# Nanobody edits at the interface with UPF0102 protein A3G31_01040

Target, UPF0102 protein A3G31_01040: MEKRIELGKKGEDIACKFLEKNGYQIVERNYRNRAGEIDIIARDKDDIVFVEIKTKISKDFAQPELSVNPSKQRKIVKTALTYLIGKGIKRTGCRFDVIGITGEKEQRKIELIKNAFTTDGRYMY

Starting nanobody, numbered sequentially along the chain: QVQLVESGGGSVQAGGSLRLSCAASGKTSSIFLIGWFRQAPGKEREGVAALFTRYGVTYYADSVKGRFTVSLDNAKNTVYLQMNSLKPEDTALYYCAARVKFLLAADSPGEYDYWGQGTQVTVSA

Folding the sequences together gives this model.
Amino acid sequence: MEKRIELGKKGEDIACKFLEKNGYQIVERNYRNRAGEIDIIARDKDDIVFVEIKTKISKDFAQPELSVNPSKQRKIVKTALTYLIGKGIKRTGCRFDVIGITGEKEQRKIELIKNAFTTDGRYMY
Amino acid sequence: QVQLVESGGGSVQAGGSLRLSCAASGKTSSIFLIGWFRQAPGKEREGVAALFTRYGVTYYADSVKGRFTVSLDNAKNTVYLQMNSLKPEDTALYYCAARVKFLLAADSPGEYDYWGQGTQVTVSA
Repeated sequence: MEKRIELGKKGEDIACKFLEKNGYQIVERNYRNRAGEIDIIARDKDDIVFVEIKTKISKDFAQPELSVNPSKQRKIVKTALTYLIGKGIKRTGCRFDVIGITGEKEQRKIELIKNAFTTDGRYMY
Repeated sequence: QVQLVESGGGSVQAGGSLRLSCAASGKTSSIFLIGWFRQAPGKEREGVAALFTRYGVTYYADSVKGRFTVSLDNAKNTVYLQMNSLKPEDTALYYCAARVKFLLAADSPGEYDYWGQGTQVTVSA
């Protein structure tokens, strides 16, 4: 429990620094509401971006699994919608990004996937 | 490709209740958002309530919060608007509308793709 929390915080710090270097403005970290949790809420220009962090620290492997399973996607979208409605935010672009962090220190690789999943209405039920 | 049919309108005394139904048919799997709107004579159409159908996230206008409840029956592809503690100012022609694209504008009629024909609600003093 403590070790997982510490590892998650380190990954979060790395992700936030990377996002800031890439022009994102961090709005909130570890956001929670009654619908669930979002790792990072940020702005990228005019868009509000909900970011999921995926980490895997391994000496022998290069890439974390960057896909977000459908159940987790649904929970993230529900949490994001609840946030937007609660803030009275309307008519703004929003998207869901994934940031993958692999390796340690000098071997660390960070990959940002913009629009990693969408809420295309034709496929949502 | 989506058809919407409202029902359940009628006349009621102030303090009474009504339940409106919005039955959806056609390519209902593409629906992202069902919204309820109302239009009183001489006024612009205004958003009343909405449901992000797959996520169960709801929106209510301030004027109806605590009195109106939106719900979904997936088996019947029907969204309900339960209207309690009705007031004369709730008198209007009520419409349901459907949106198949992701864009956060649940109370904005211009953003909805399909509309029903409306059902009249009249609340006497």

All structures and binding effects here are computed estimates that only experiments could confirm.

## Contacts across the CDR loops

For S30E/Y55F/F102G, predicted binding moves sharply downward from the starting design, the initial parent sequence. In the parent, binder Y55 in CDR2 lies against target R74, V77, K78, L81 and T119, and F102 in CDR3 meets target L81, C94 and T119. Binder S30 has no lasting contact. The mutant cannot be placed reliably, and losing the F102 ring, the Y55 hydroxyl or both may be responsible.

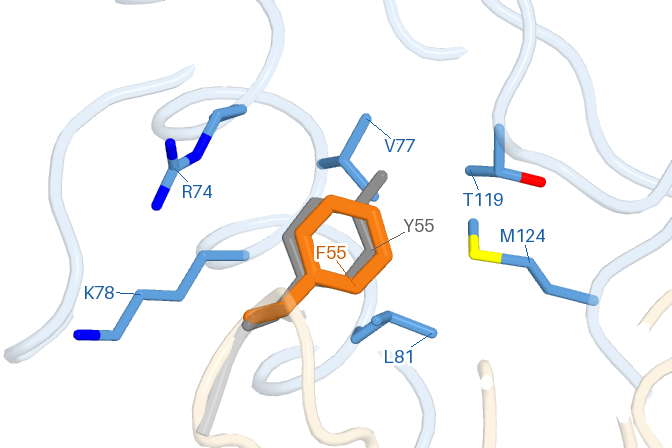
Y55F near target R74, V77, K78 and L81, with the old side chain gray, the new one orange and target residues blue. Here and below, any dashes link polar atoms that lie close in one sampled model; a bond that most other predictions lack is treated as absent in the text.

The F32Q/Y55D/D107R mutant is a large predicted regression from the parent sequence, and its placement is uncertain. It removes the Y55 ring and the CDR1 ring of F32, which rests on target T119. Binder D107 pairs with target K90, so arginine probably turns an attraction into a repulsion.

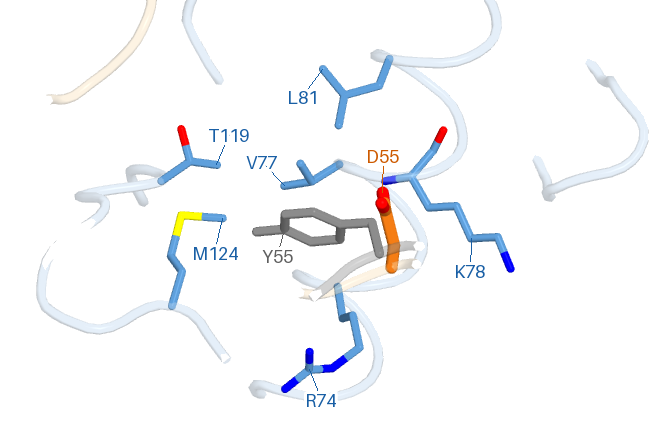
Y55D, superposed on the parent's pose, near target R74, K78 and L81.

The modelled interaction of T28S/S29R/L104P keeps about the strength of the parent sequence, which is retained. Binder position 28 stays clear of the target, while R29 grazes target Y123. In CDR3, L104 touches target L84 and forms a backbone hydrogen bond with R91. Proline loses that bond but contacts target L84, I89 and K90, and binder A105 gains packing and a backbone bond with K90. These changes may offset each other.

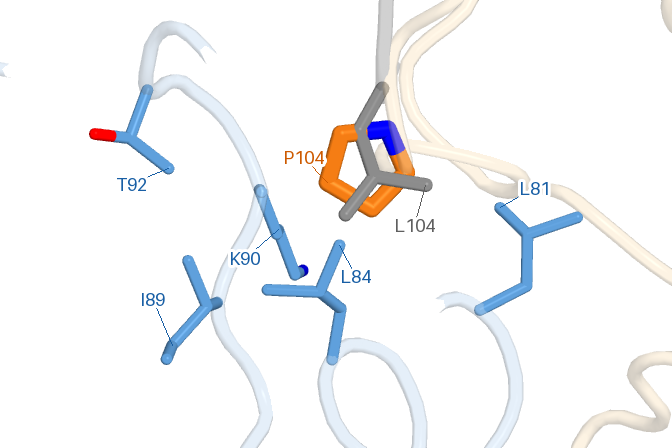
L104P near target L84, I89 and K90.

Following Y55N/F102Q, predicted binding is greatly reduced, and no dependable pose emerges. Both binder rings contact target L81 in the parent, and polar amides are probably poor substitutes on this hydrophobic surface.

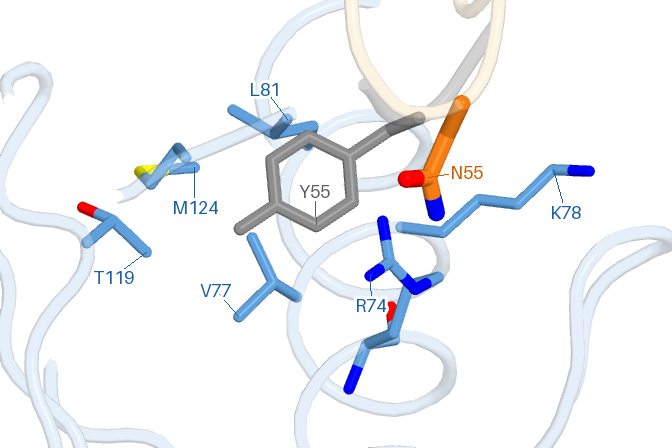
Y55N, superposed on the parent's pose, near target V77, K78 and L81.

## The helix end and the K90 loop

After Y59W/L104I/A106V, the predicted affinity is higher, and this mutant becomes the parent sequence. In CDR2, W59 rests on target I85, which tyrosine only brushed. Binder I104 keeps the contact with target L84 and adds K90, while the backbone bond to R91 gives way to one between binder A105 and target K90. Position 106 makes no persistent contact in either form. Fuller hydrophobic coverage is a plausible explanation, although no edit is tested alone.

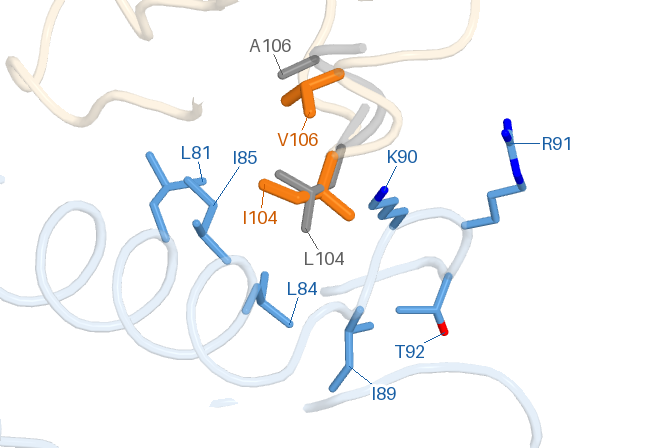
L104I and A106V near target L84, I85, I89 and K90.

After F32R/Y55R, the binder is expected to hold the target far more loosely than the parent sequence does. Binder F32 has only a marginal contact with target T119, but Y55 lies beside target R74 and K78, where added positive charge is probably unwelcome. The model finds no convincing pose.

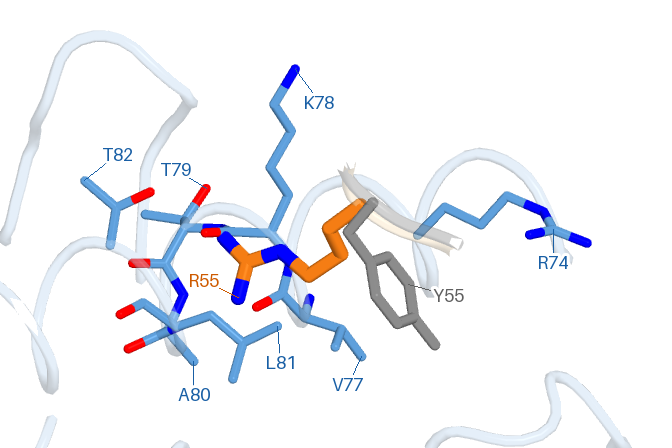
Y55R, superposed on the parent's pose, near target R74, K78 and L81.

For F52M/I104D, computed binding shifts steeply downward, and the pose is unresolved. The edits replace the CDR2 ring lying on target L81 and put a carboxylate where binder I104 meets target L84 and K90. The cost of burying a charge beside leucine may outweigh any attraction to the lysine.

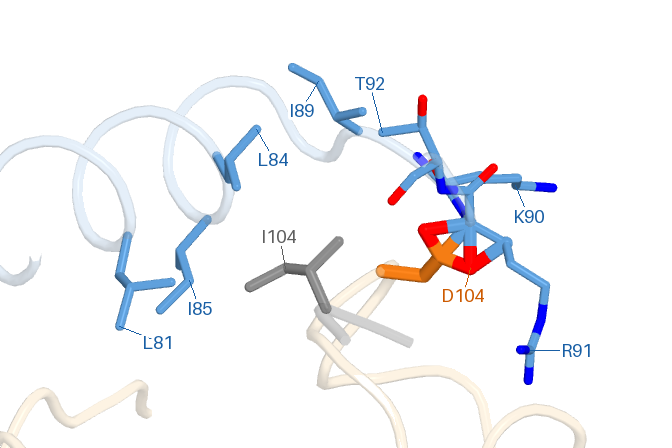
I104D near target L84, I89 and K90.

The F52M/A105G/D107Y mutant is a major predicted regression, also without a reliable pose. It gives up the F52 ring and the salt bridge from binder D107 to target K90. Glycine could still make the backbone bond of A105 to K90, but may loosen the loop that presents it.

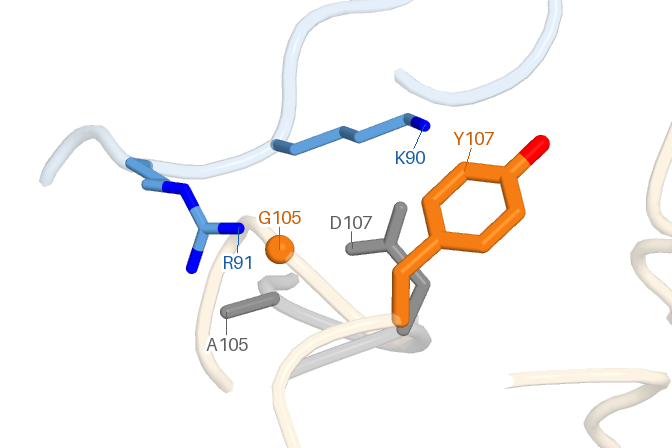
D107Y and A105G, superposed on the parent's pose, near target K90 and R91.

## CDR2 along the target helix

The modelled interaction of Y55N/A105V loses much of the parent sequence's strength, and the binder's position is uncertain. Asparagine is probably too short to span target R74 to L81 as tyrosine does. A branched valine may also disturb the binder's backbone bond to target K90.

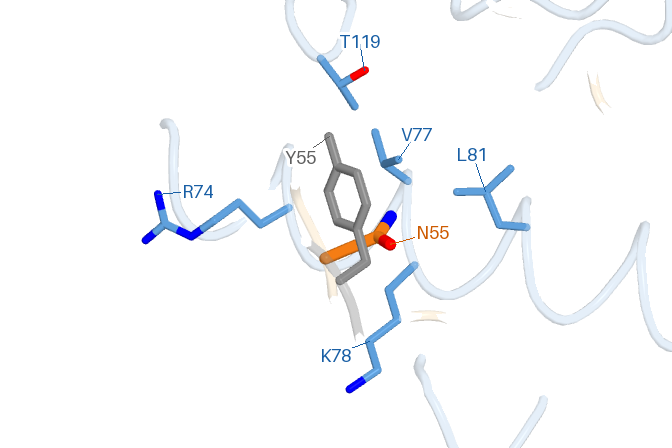
Y55N near target R74, V77, K78 and L81.

Following Y55E/T58W/S108Y, predicted binding is strongly reduced. Binder E55 still meets target V77 and L81 but loses R74 and K78, despite its complementary charge. Binder W58, like threonine, only skims target I85, while Y108 turns a glancing contact with target R91 into packing. That gain apparently cannot offset the thinner coverage of the helix.

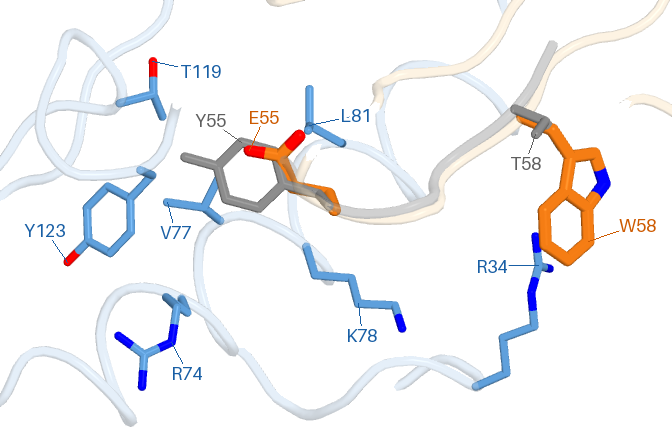
Y55E and T58W near target R74, V77, K78 and L81.

After V57S/W59N/S108T, the computed affinity is much lower, with no credible pose. In the parent, binder V57 covers target K78 and L81, and W59 covers I85. Making both smaller and more polar probably matters more than the conservative edit at S108, which scarcely reaches target R91.

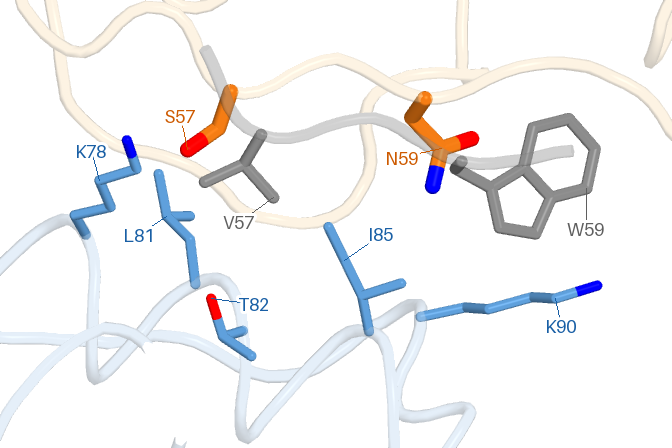
V57S and W59N near target K78, L81 and I85.

After R54G/Y55N, the binder is predicted to grip the target much more loosely than the parent sequence does, and it cannot be placed with confidence. Binder R54 only grazes target R74, so losing the Y55 ring is the likelier cause, though glycine may also make CDR2 more flexible.

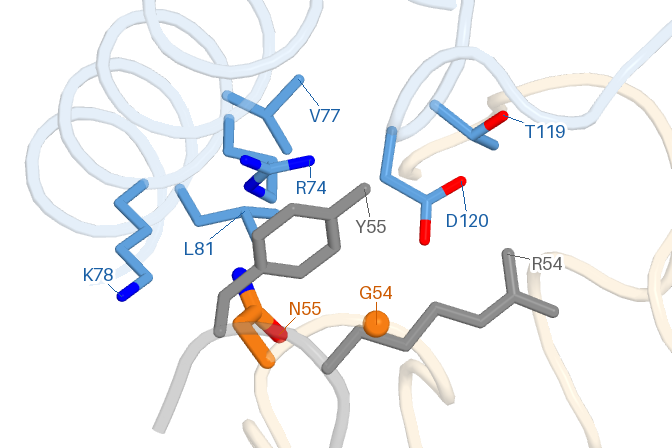
Y55N and R54G near target R74, K78, L81 and D120.

## The CDR3 base and the CDR2 aromatics

For R99A/V100A, predicted binding moves upward, and the mutant becomes the parent sequence. Neither binder position contacts the target steadily, before or after. Elsewhere, binder F32 gains target L81 as F102 leaves it, I104 reaches target I89, and A105 settles against target K90. Smaller side chains at the base of CDR3 may let the loops reseat, but direct contacts do not explain the result.

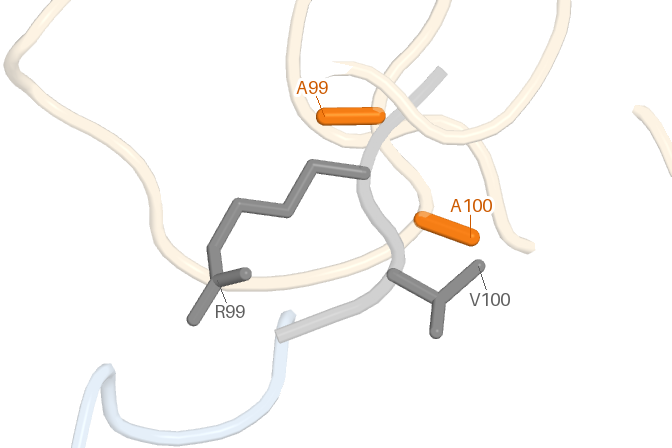
V100A and R99A, with no target residue close enough to be drawn.

The F52Y/Y55N mutant is a large predicted regression from the new parent sequence and has no trustworthy pose. In this parent, binder Y55 hydrogen-bonds to target D120 as well as lying along the helix, and asparagine is unlikely to do both. The hydroxyl added at binder position 52 may also fit poorly against target L81 and I85.

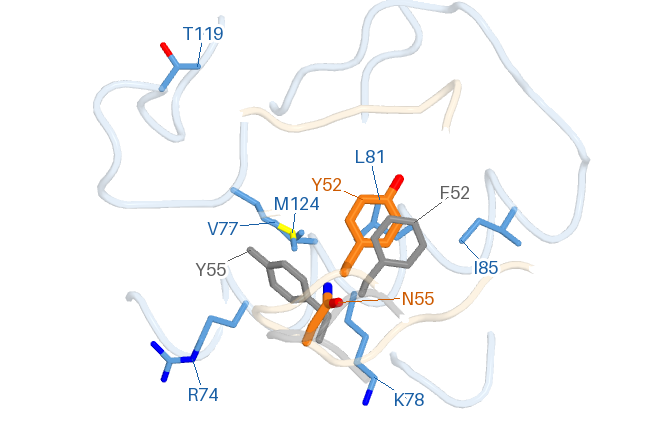
Y55N and F52Y near target K78, L81 and I85.

The computed interaction of Y55N/T58V/K101F loses considerable strength, and its geometry is undetermined. Binder T58 has only a faint contact with target I85, and K101 has no stable one. Suspicion therefore falls again on the loss of Y55.

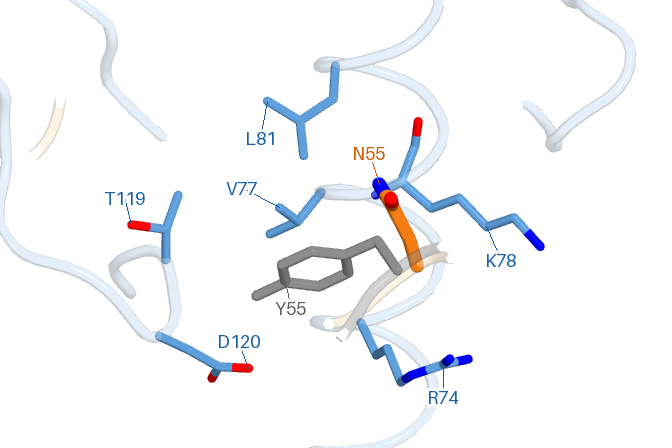
Y55N, superposed on the parent's pose, near target R74, L81 and D120.

Following Y55V/A105L, predicted binding is greatly reduced, and the pose shifts. Binder V55 keeps target R74 and K78 but loses V77, L81 and the bond to D120. Binder L105 lies against target K90 and R91 without the backbone bond to K90. Binder F102 replaces F32 on target L81, while F52 leaves target I85 and I104 leaves I89. Hydrophobic character alone appears insufficient at these edited positions.

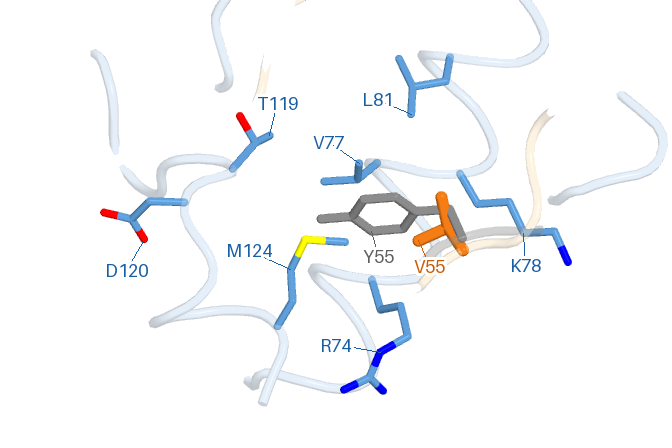
Y55V near target R74, V77, K78, L81 and D120.

## The surface from L81 to R91

After L103K/I104S, the expected affinity is much lower. Binder position 103 stays off the target. Binder S104 hydrogen-bonds to the backbone of target R91 but gives up the packing on L84, I89 and K90. Also lost are the A105 backbone bond and a salt bridge from binder E111 to target R91. Binder F102 takes over from F32 on target L81, and V106 gains target I85. The new polar bond seems a poor exchange for nonpolar packing.

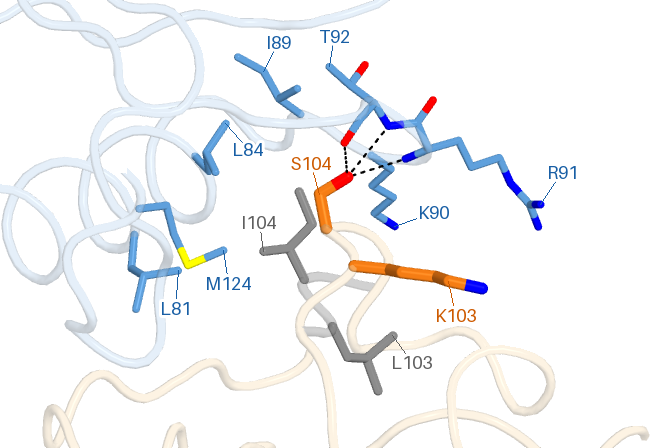
I104S and L103K near target L84, I89, K90 and R91.

After F52I/V106N/D107E, the modelled binder holds the target far more loosely than the parent sequence does. Binder I52 preserves the contacts with target L81 and I85, and N106 improves on valine's light touch by packing against I85 and bonding to its backbone. Binder V57 gains target T82, the T58 backbone bonds to target R34, and F102 again replaces F32 on L81. However, target K90 loses its salt bridge to position 107, its packing with I104 and its backbone bond to A105. Release of K90 may explain the decline.

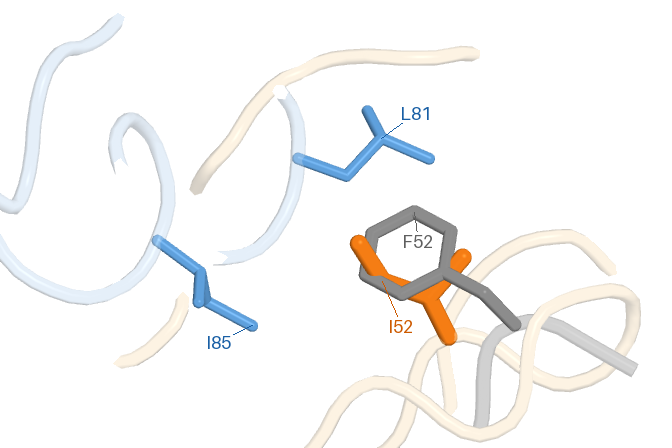
F52I near target L81 and I85.

## The resulting design

The best design carries Y59W/R99A/V100A/L104I/A106V. It is predicted to bind far better than the starting nanobody, with moderate confidence in the modelled interface.

Final sequence: QVQLVESGGGSVQAGGSLRLSCAASGKTSSIFLIGWFRQAPGKEREGVAALFTRYGVTWYADSVKGRFTVSLDNAKNTVYLQMNSLKPEDTALYYCAAAAKFLIAVDSPGEYDYWGQGTQVTVSA

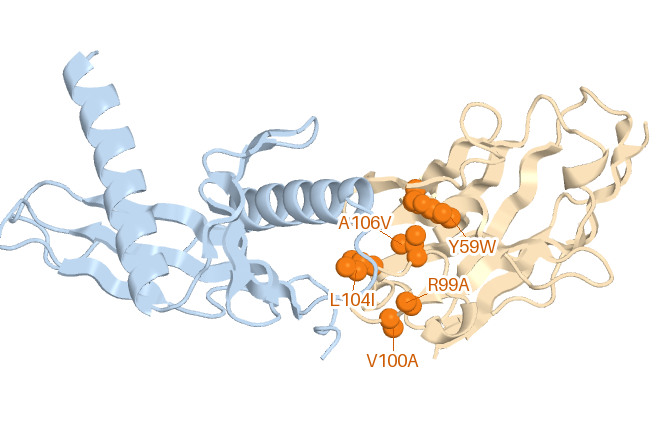
The final complex, with the target pale blue, the binder pale orange and side chains that differ from the start as orange spheres.

## What the target wants

The predictions favor aromatic and aliphatic coverage of the target helix from R74 to I85. Binder Y55 lies along it and bonds to target D120, which also forms a salt bridge with binder R54. Binder F32, F52 and V57 surround target L81, W59 covers I85, and F102 meets target C94, T119 and Y123.

At the neighboring target loop, the predictions favor a nonpolar binder residue at 104, such as isoleucine, against L84, I89 and K90. They also favor alanine at 105, with its backbone bonded to target K90, and acidic D107 and E111 opposite target K90 and R91. Alanines at binder positions 99 and 100 appear to help indirectly.

Edits to avoid include replacing Y55, F52 or F102, making positions 57, 59 or 104 polar, and disturbing the contacts with target K90, even by lengthening D107 to glutamate. Every mutant with such an edit is predicted to bind far worse, although each carries several edits, so the individual contributions remain inferences.